# Design review of a minibinder against a Bacillota ArsR family regulator

The site on this ArsR family transcriptional regulator from Bacillota posed a problem of mixed chemistry. Valines, a leucine, an isoleucine and cysteines lay among serines and lysines, across helices, strands and loops. A binder had to cover the nonpolar groups while leaving their polar neighbors either paired or open to water.

Target sequence: MDDKITQKKSDFLKALAHPTRLNILQSLREGERCVCEIIELVDAEQSNTSQHLSILKKKNILTSRKEGLKVIYRIKDDKIFLLLNLLEQLIASQMEESMDILENLKKRQMDANSGSRYLNPPHGS

Starting minibinder, 64 residues: GFTRADKIDILGAIQEAETDEERIEILKQLNRDDLIALIAIGKKYFPDDPEMIEFIERFKRENF

The predicted pose of the binder on its target:
Amino acid sequence: MDDKITQKKSDFLKALAHPTRLNILQSLREGERCVCEIIELVDAEQSNTSQHLSILKKKNILTSRKEGLKVIYRIKDDKIFLLLNLLEQLIASQMEESMDILENLKKRQMDANSGSRYLNPPHGS
Amino acid sequence: GFTRADKIDILGAIQEAETDEERIEILKQLNRDDLIALIAIGKKYFPDDPEMIEFIERFKRENF
């Protein structure tokens, strides 16, 4: 029952399971960036971007190098974006299904309101 | 001088440095006002690394 690949998959997915870390990855689609650029792109409301960078680097999703007084981060293997694109497609399918359910509920509500106006015909007429 | 964006990058470089000697070499490039701002920016954007902030505060105390 020892499945090292399953455990590695779990650990990898846990490293991705945070909105800030996903936003950091998105900020690096166009290429490498220094810390200040990443913070400007993702940290409008997040104060812990350096902690998230450290997590991603420790898990070998990002790598870095020093250039003068800057640290430049990059994606270590850009196959991560194929994974994130598939995740987006799965989410989009779920959202489309939810929108269909909501539209059907609204249609039933509109039909019921129209029909219920005439549930009892007038008697005196 | 050093902008706010430069100071964020400097904090990243101090955090990634392998030795205290490397950190000191970076900090020597900053004047007192830069160090005050660096500490404030560090507390805001690097709250996960209080040891780094204390190192910078100690450097400032010992040199200014």

All structures and binding outcomes here were computed by a predictive model, and none was measured.

In the starting model, the binder's first helix lay across the site. Its Ala5, Ile8 and Asp9 met the target segment from Cys34 to Cys36, its Ile10 and Ala13 rested on target Leu69, and its Glu16 paired with target Lys57. The second helix reached target Lys66 and Leu69, while the third helix and following loop met target Ile39, Ser50 and Gln51. Each mutant was made from the current lead, initially this design, and compared with it.

## The third helix and its loop

R4N/Y45S/F46L ranked worse than the starting design. Binder Tyr45 had rested against target Ile39 and binder Phe46 against target Ser50, whereas Arg4 had no consistent partner. The mutant could not be placed reliably on the target. Losing both aromatic rings may have removed useful packing, but no replacement was tested alone.

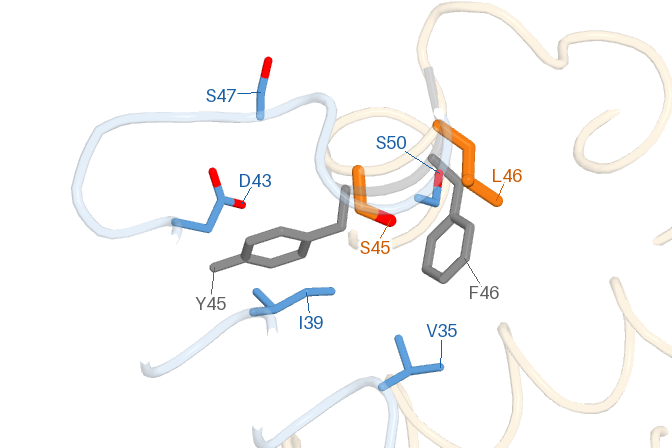
Y45S/F46L is laid onto the earlier design's pose near target Ile39, Ser47 and Ser50, with old side chains in gray, new ones in orange and target residues in blue. Each close-up shows one of several predicted models, with close polar atoms joined by dashes; the description keeps to bonds found in a majority of the models.

G42A left the ranking about the same and was not kept. Alanine generally suits a helix better than glycine, but neither residue made a lasting target contact from this position in the binder's third helix.

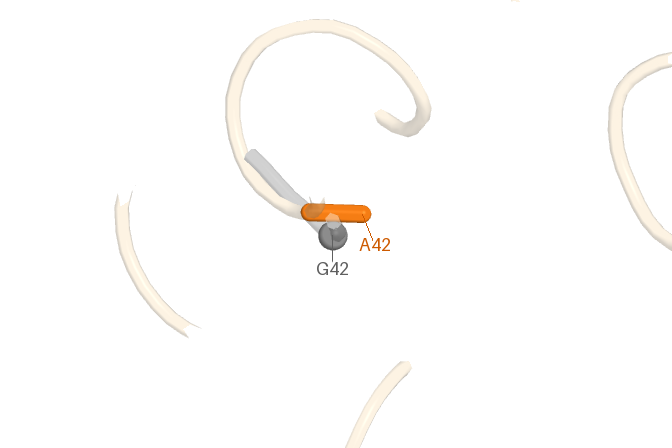
G42A is shown with no target residue close enough to be drawn.

## The first helix and the flanking loops

Q15L was predicted to bind about as well as the current lead. Glutamine and leucine alike only grazed target Ser50, so the added nonpolar surface had little to cover. Hydrogen bonds appeared elsewhere, from binder Asp48 to target Asn48 and from binder Asp49 to target Ser50, without making this mutant the lead.

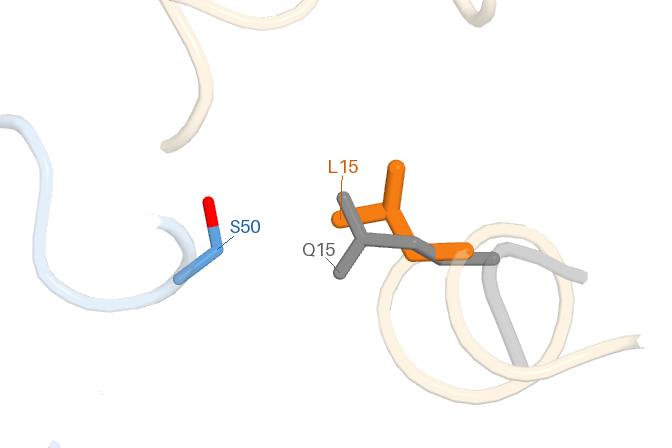
Q15L is shown beside target Ser50.

The predicted effect of A5G/E18D was neutral, and the lead stayed. Removing the methyl group at binder position 5 reduced its packing against target Cys36 to a light touch. Binder Asp18 formed a salt bridge with target Lys66, which Glu18 had scarcely reached. The changes may have offset each other, or both may have mattered little.

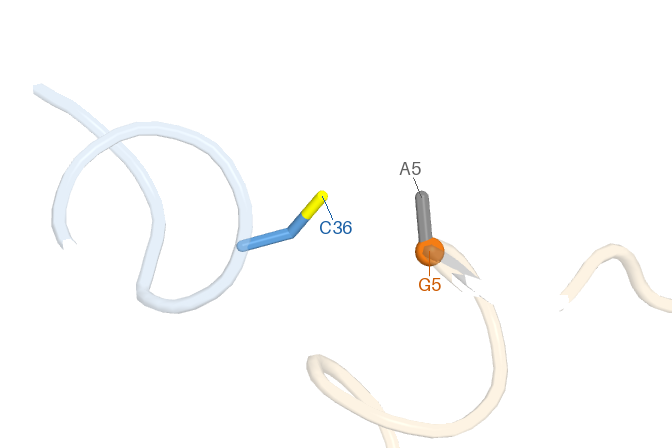
A5G is shown beside target Cys36.

A5S also ranked level with the current lead and was set aside. Serine lay against target Cys36 as alanine had. Together with the glycine result, this suggested that binder position 5 accepted various small residues.

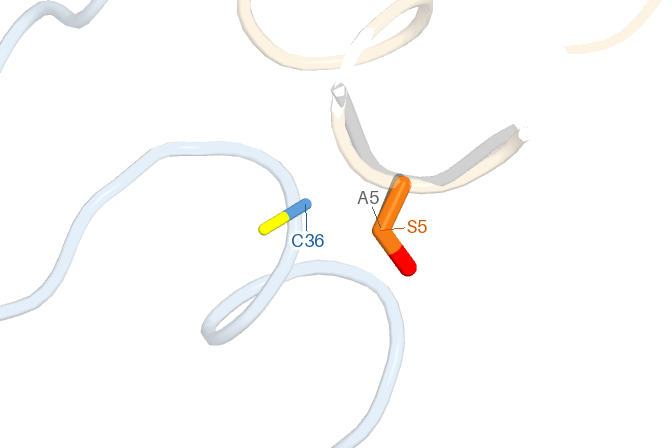
A5S is shown next to target Cys36.

F2V/D48Y was disfavored by the calculation. Binder Phe2 had leaned on target Leu69, while binder Asp48 had hydrogen bonded to target Ser50 and touched Gln51. No dependable pose emerged for the mutant. Valine may have been too short, or tyrosine too bulky for that polar patch, but the effects could not be separated.

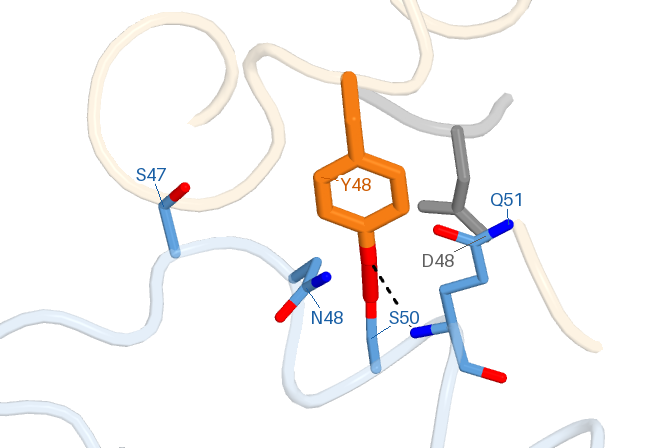
D48Y is shown with target Ser47, Asn48, Ser50 and Gln51.

F2W/D9L was predicted to bind worse, and its placement was uncertain. Binder Asp9 had fitted among target Cys34, Cys36 and Lys70, hydrogen bonding to the backbone of Cys36. A leucine side chain cannot make that bond, which offered one explanation. The larger ring at binder position 2, beside target Leu69 in the lead, offered another.

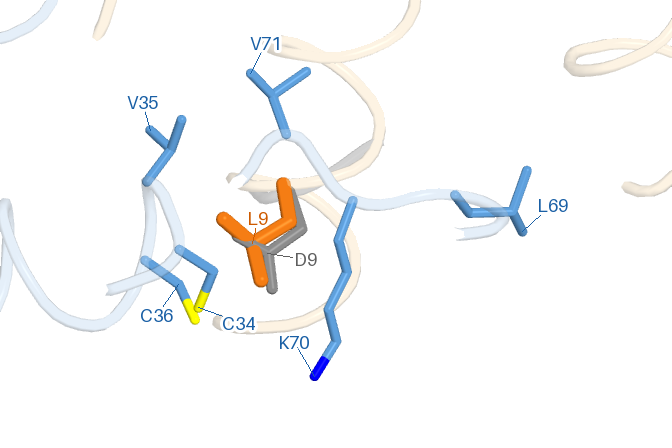
D9L is laid onto the earlier design's pose near target Cys34, Val35, Cys36 and Lys70.

For D9E/I10L/D48V, the predicted effect was negative. The replacements lengthened the binder's acid at the target backbone, altered the branching of a side chain against target Leu69, and removed the group that bonded to target Ser50. Any of these could have contributed, and the model gave no trustworthy arrangement to inspect. The starting design remained the lead.

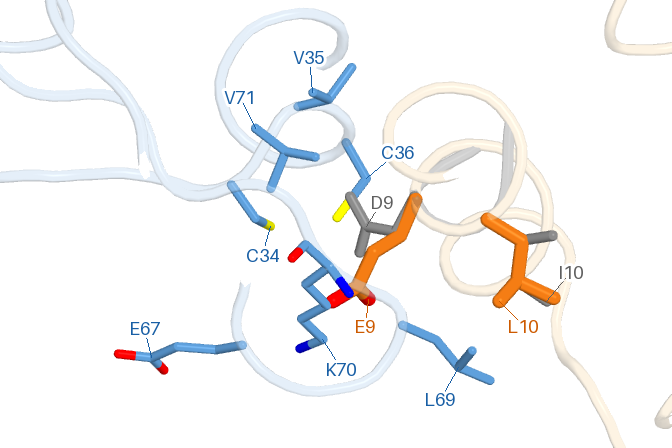
D9E/I10L is laid onto the earlier design's pose near target Cys34, Cys36, Leu69 and Lys70.

A5G/A13V/E18D ranked better and became the current lead, with all three replacements carried forward. Where binder Ala13 had met only target Leu69, Val13 also reached Lys70 and Val71. Binder Gly5 and Asp18 merely brushed target Cys36 and Lys66, respectively, and binder Glu16 gained a hydrogen bond to target Ser64. Because A5G/E18D had been neutral, valine was the likely source of the gain. Its branched side chain apparently filled space against the target's loop and strand that alanine had left open.

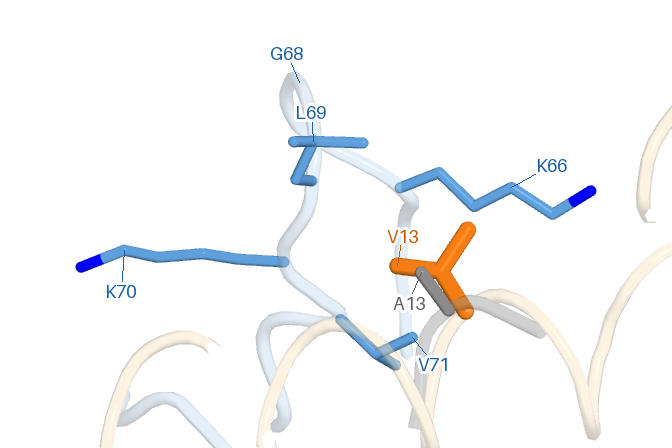
A13V is shown with target Leu69, Lys70 and Val71.

D9M/D48L ranked far worse than this new lead and had no well-defined pose. In the lead, binder Asp9 hydrogen bonded to the backbone of both target Val35 and Cys36, while binder Asp48 simply lay against target Gln51. Backbone amides at the start of a helix are good partners for a carboxylate, and methionine is a poor substitute. That made position 9 the stronger suspect, although D48L could not be excluded.

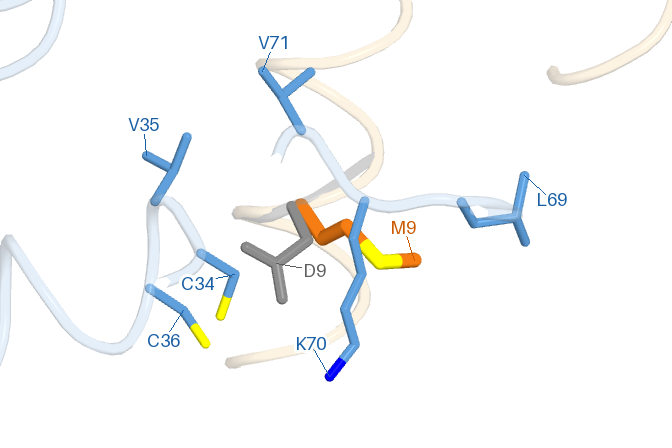
D9M is laid onto the earlier design's pose near target Cys34, Val35, Cys36 and Lys70.

With G12A, the modelled interface improved greatly, and this mutant became the current lead. Binder Gly12 had hardly touched target Val71, whereas Ala12 packed against both Val35 and Val71. The added methyl group probably filled a small hydrophobic gap between them, and it may also have steadied the helix. The same exchange had been neutral at binder position 42, where the methyl group found no target surface.

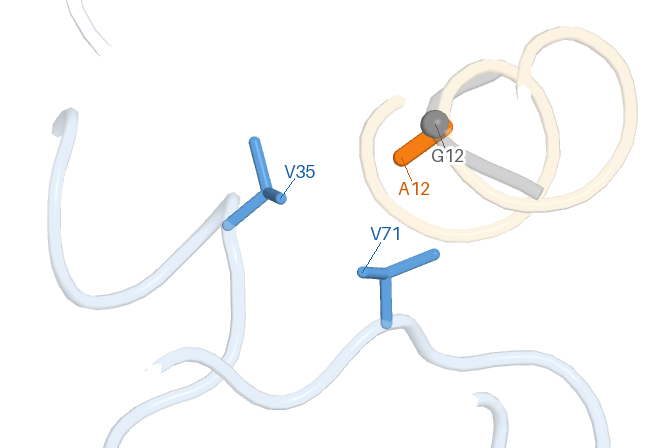
G12A is shown with target Val35 and Val71.

## The binder's loops and the contact with the target backbone

N31S made no appreciable difference to the ranking and was not retained. Neither asparagine nor serine engaged the target consistently from this binder loop.

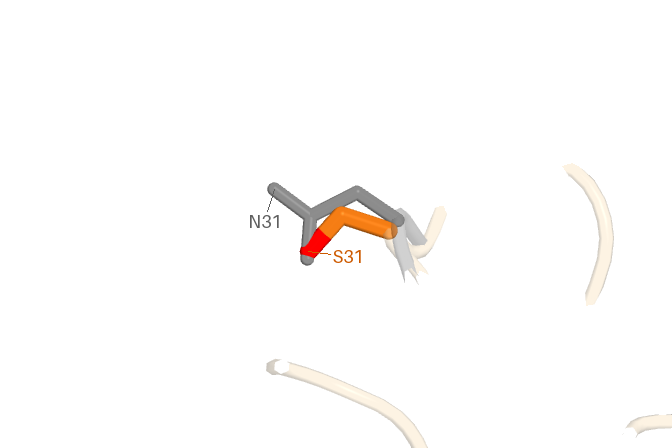
N31S is shown without target residues, as none lies near enough to be drawn.

D48Q was neither favored nor disfavored by the calculation, so Asp48 stayed. Binder Gln48 kept the contact with target Gln51 and added a hydrogen bond to Ser50. The negative charge therefore seemed dispensable here. The new bond may have done little more than replace one to water.

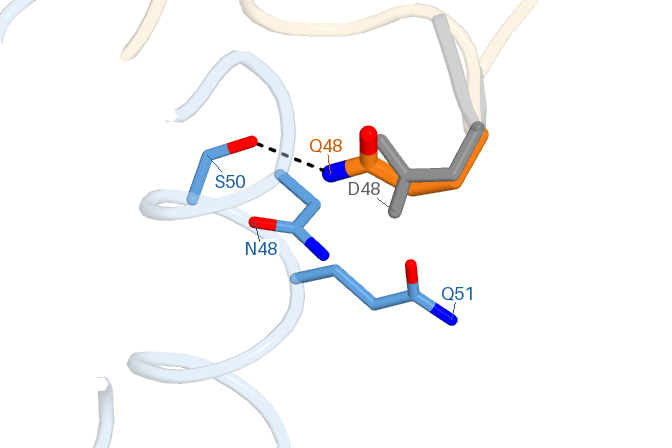
D48Q is shown with target Asn48, Ser50 and Gln51.

D9E alone was predicted to bind far worse. The lead's Asp9 had nestled against target Cys34, Cys36 and Lys70 and bonded to the backbone of Val35 and Cys36, but the glutamate mutant could not be positioned with confidence. Since the charge was unchanged, geometry was the likely cause: an extra methylene would push the carboxylate beyond its backbone partners. A need for both short reach and hydrogen bond acceptors also fitted the earlier mutants carrying leucine, methionine or glutamate here.

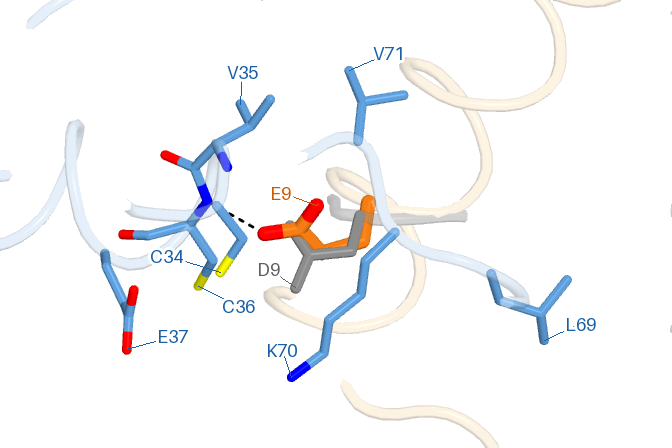
D9E is shown with target Cys34, Val35, Cys36, Glu37 and Lys70.

The modelled interface deteriorated with K28R/P47A. Binder position 28 had no regular target partner before or after, and Ala47 only skimmed target Ser47, where Pro47 had made no steady contact. Elsewhere, binder Tyr45 gained packing against target Val35 and Ser50. However, binder Glu16 lost its hydrogen bond to target Tyr73, binder Glu22 its salt bridge to target Lys66, and binder Ile26 its contact with target Leu69. This pattern suggested a shift in how the binder sat, though it could not be assigned to either replacement.

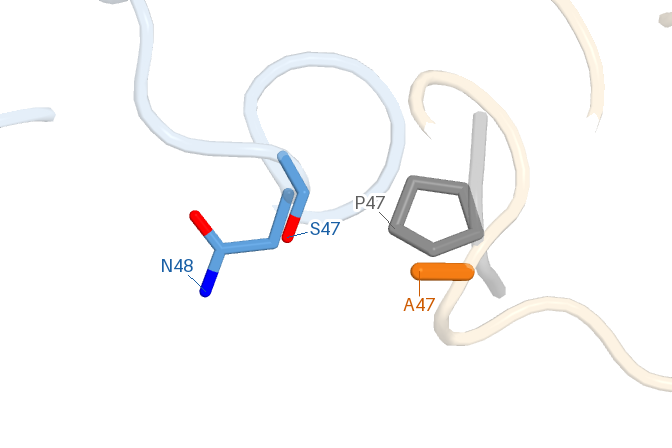
P47A is shown near target Ser47 and Asn48.

## The surface facing the target's strands and adjacent helix

R4E/V13A/T19S ranked worse, leaving the lead unchanged. Binder positions 4 and 19 had no persistent target contacts in either design. Ala13 retained target Leu69 but gave up Lys70 and Val71, while binder Gln29 gained a contact with Leu69. The result agreed with the earlier evidence for valine at position 13, although the other replacements may have contributed.

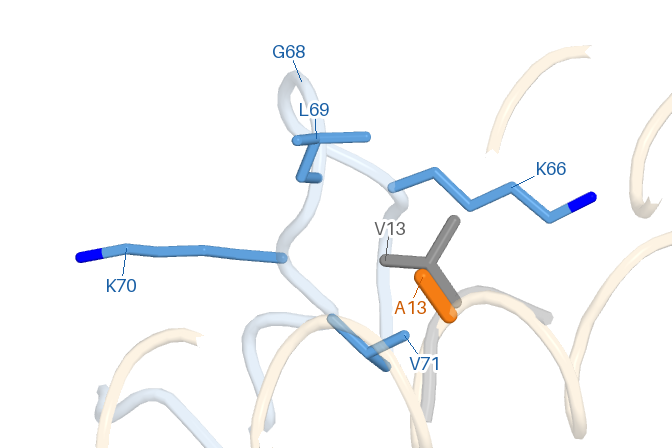
V13A is shown with target Leu69, Lys70 and Val71.

A12I/D18Y was strongly disfavored by the calculation and yielded no reliable complex. Binder Ala12 had fitted against target Val35 and Val71, whereas binder Asp18 had only glanced off target Lys66. Crowding at position 12 was a plausible cause, since a gap that glycine underfilled and alanine suited could be too small for isoleucine. The tyrosine's share remained unknown.

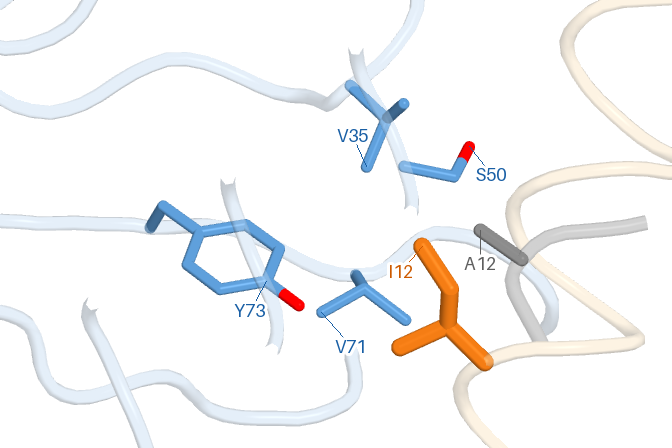
A12I is shown with target Val35, Ser50, Val71 and Tyr73.

Q15K/I26V was predicted to bind better, and both replacements were kept. Binder Gln15 had made only marginal contact with target Ser50, but Lys15 hydrogen bonded to Ser50 and Ser54. Its long, flexible chain could bring a donor group to those hydroxyls, something the leucine tried earlier lacked. Binder Val26 preserved the packing of Ile26 against target Leu69. The new bonds pointed toward lysine as the reason, but neither replacement was tested alone.

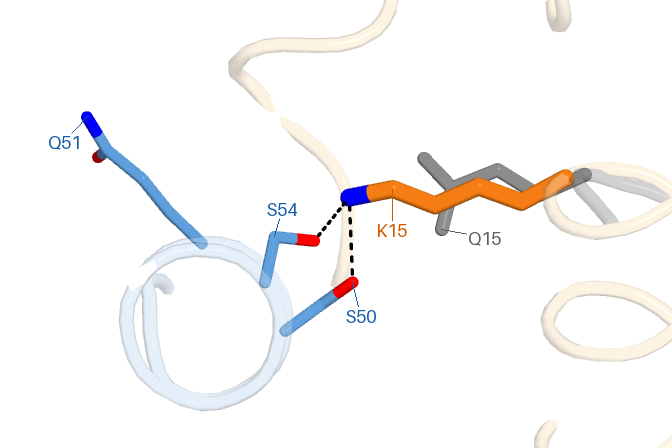
Q15K is shown with target Ser50, Gln51 and Ser54.

## The interface as a whole

The best design overall was this last lead, carrying A5G/G12A/A13V/Q15K/E18D/I26V. It ranked far better than the starting design, and its interface was predicted with confidence.

Final sequence: GFTRGDKIDILAVIKEADTDEERIEVLKQLNRDDLIALIAIGKKYFPDDPEMIEFIERFKRENF

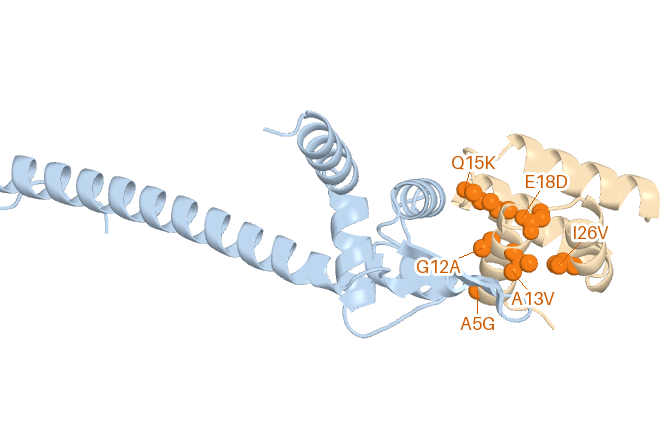
The whole final complex is shown with the target in pale blue, the binder in pale orange and the side chains that differ from the start as orange spheres.

The predictions favored a closely fitted first helix on the binder: aspartate at position 9 for the backbone of target Val35 and Cys36, alanine at 12 against target Val35 and Val71, and valine at 13 against target Leu69, Lys70 and Val71. With less certainty, they favored a long hydrogen bond donor such as lysine at 15, facing target Ser50 and Ser54.

Around that center, the favored design kept nonpolar binder residues at 2, 10 and 26 on target Leu69 and at 8 on target Val35 and Cys36. Binder Glu16 and Glu22 paired with target Lys57 and Lys66, respectively, and binder Tyr45 and Phe46 covered target Ile39 and Ser50. The individual worth of these contacts was not established. Small residues were tolerated at binder position 5, as was glutamine at 48.

The calculations argued most clearly against replacing binder Asp9, even with glutamate, and against leaving glycine at 12. On the weaker evidence of combined replacements, they also disfavored a bulky residue at 12, a smaller one at 13, and removal of both aromatic rings at 45 and 46.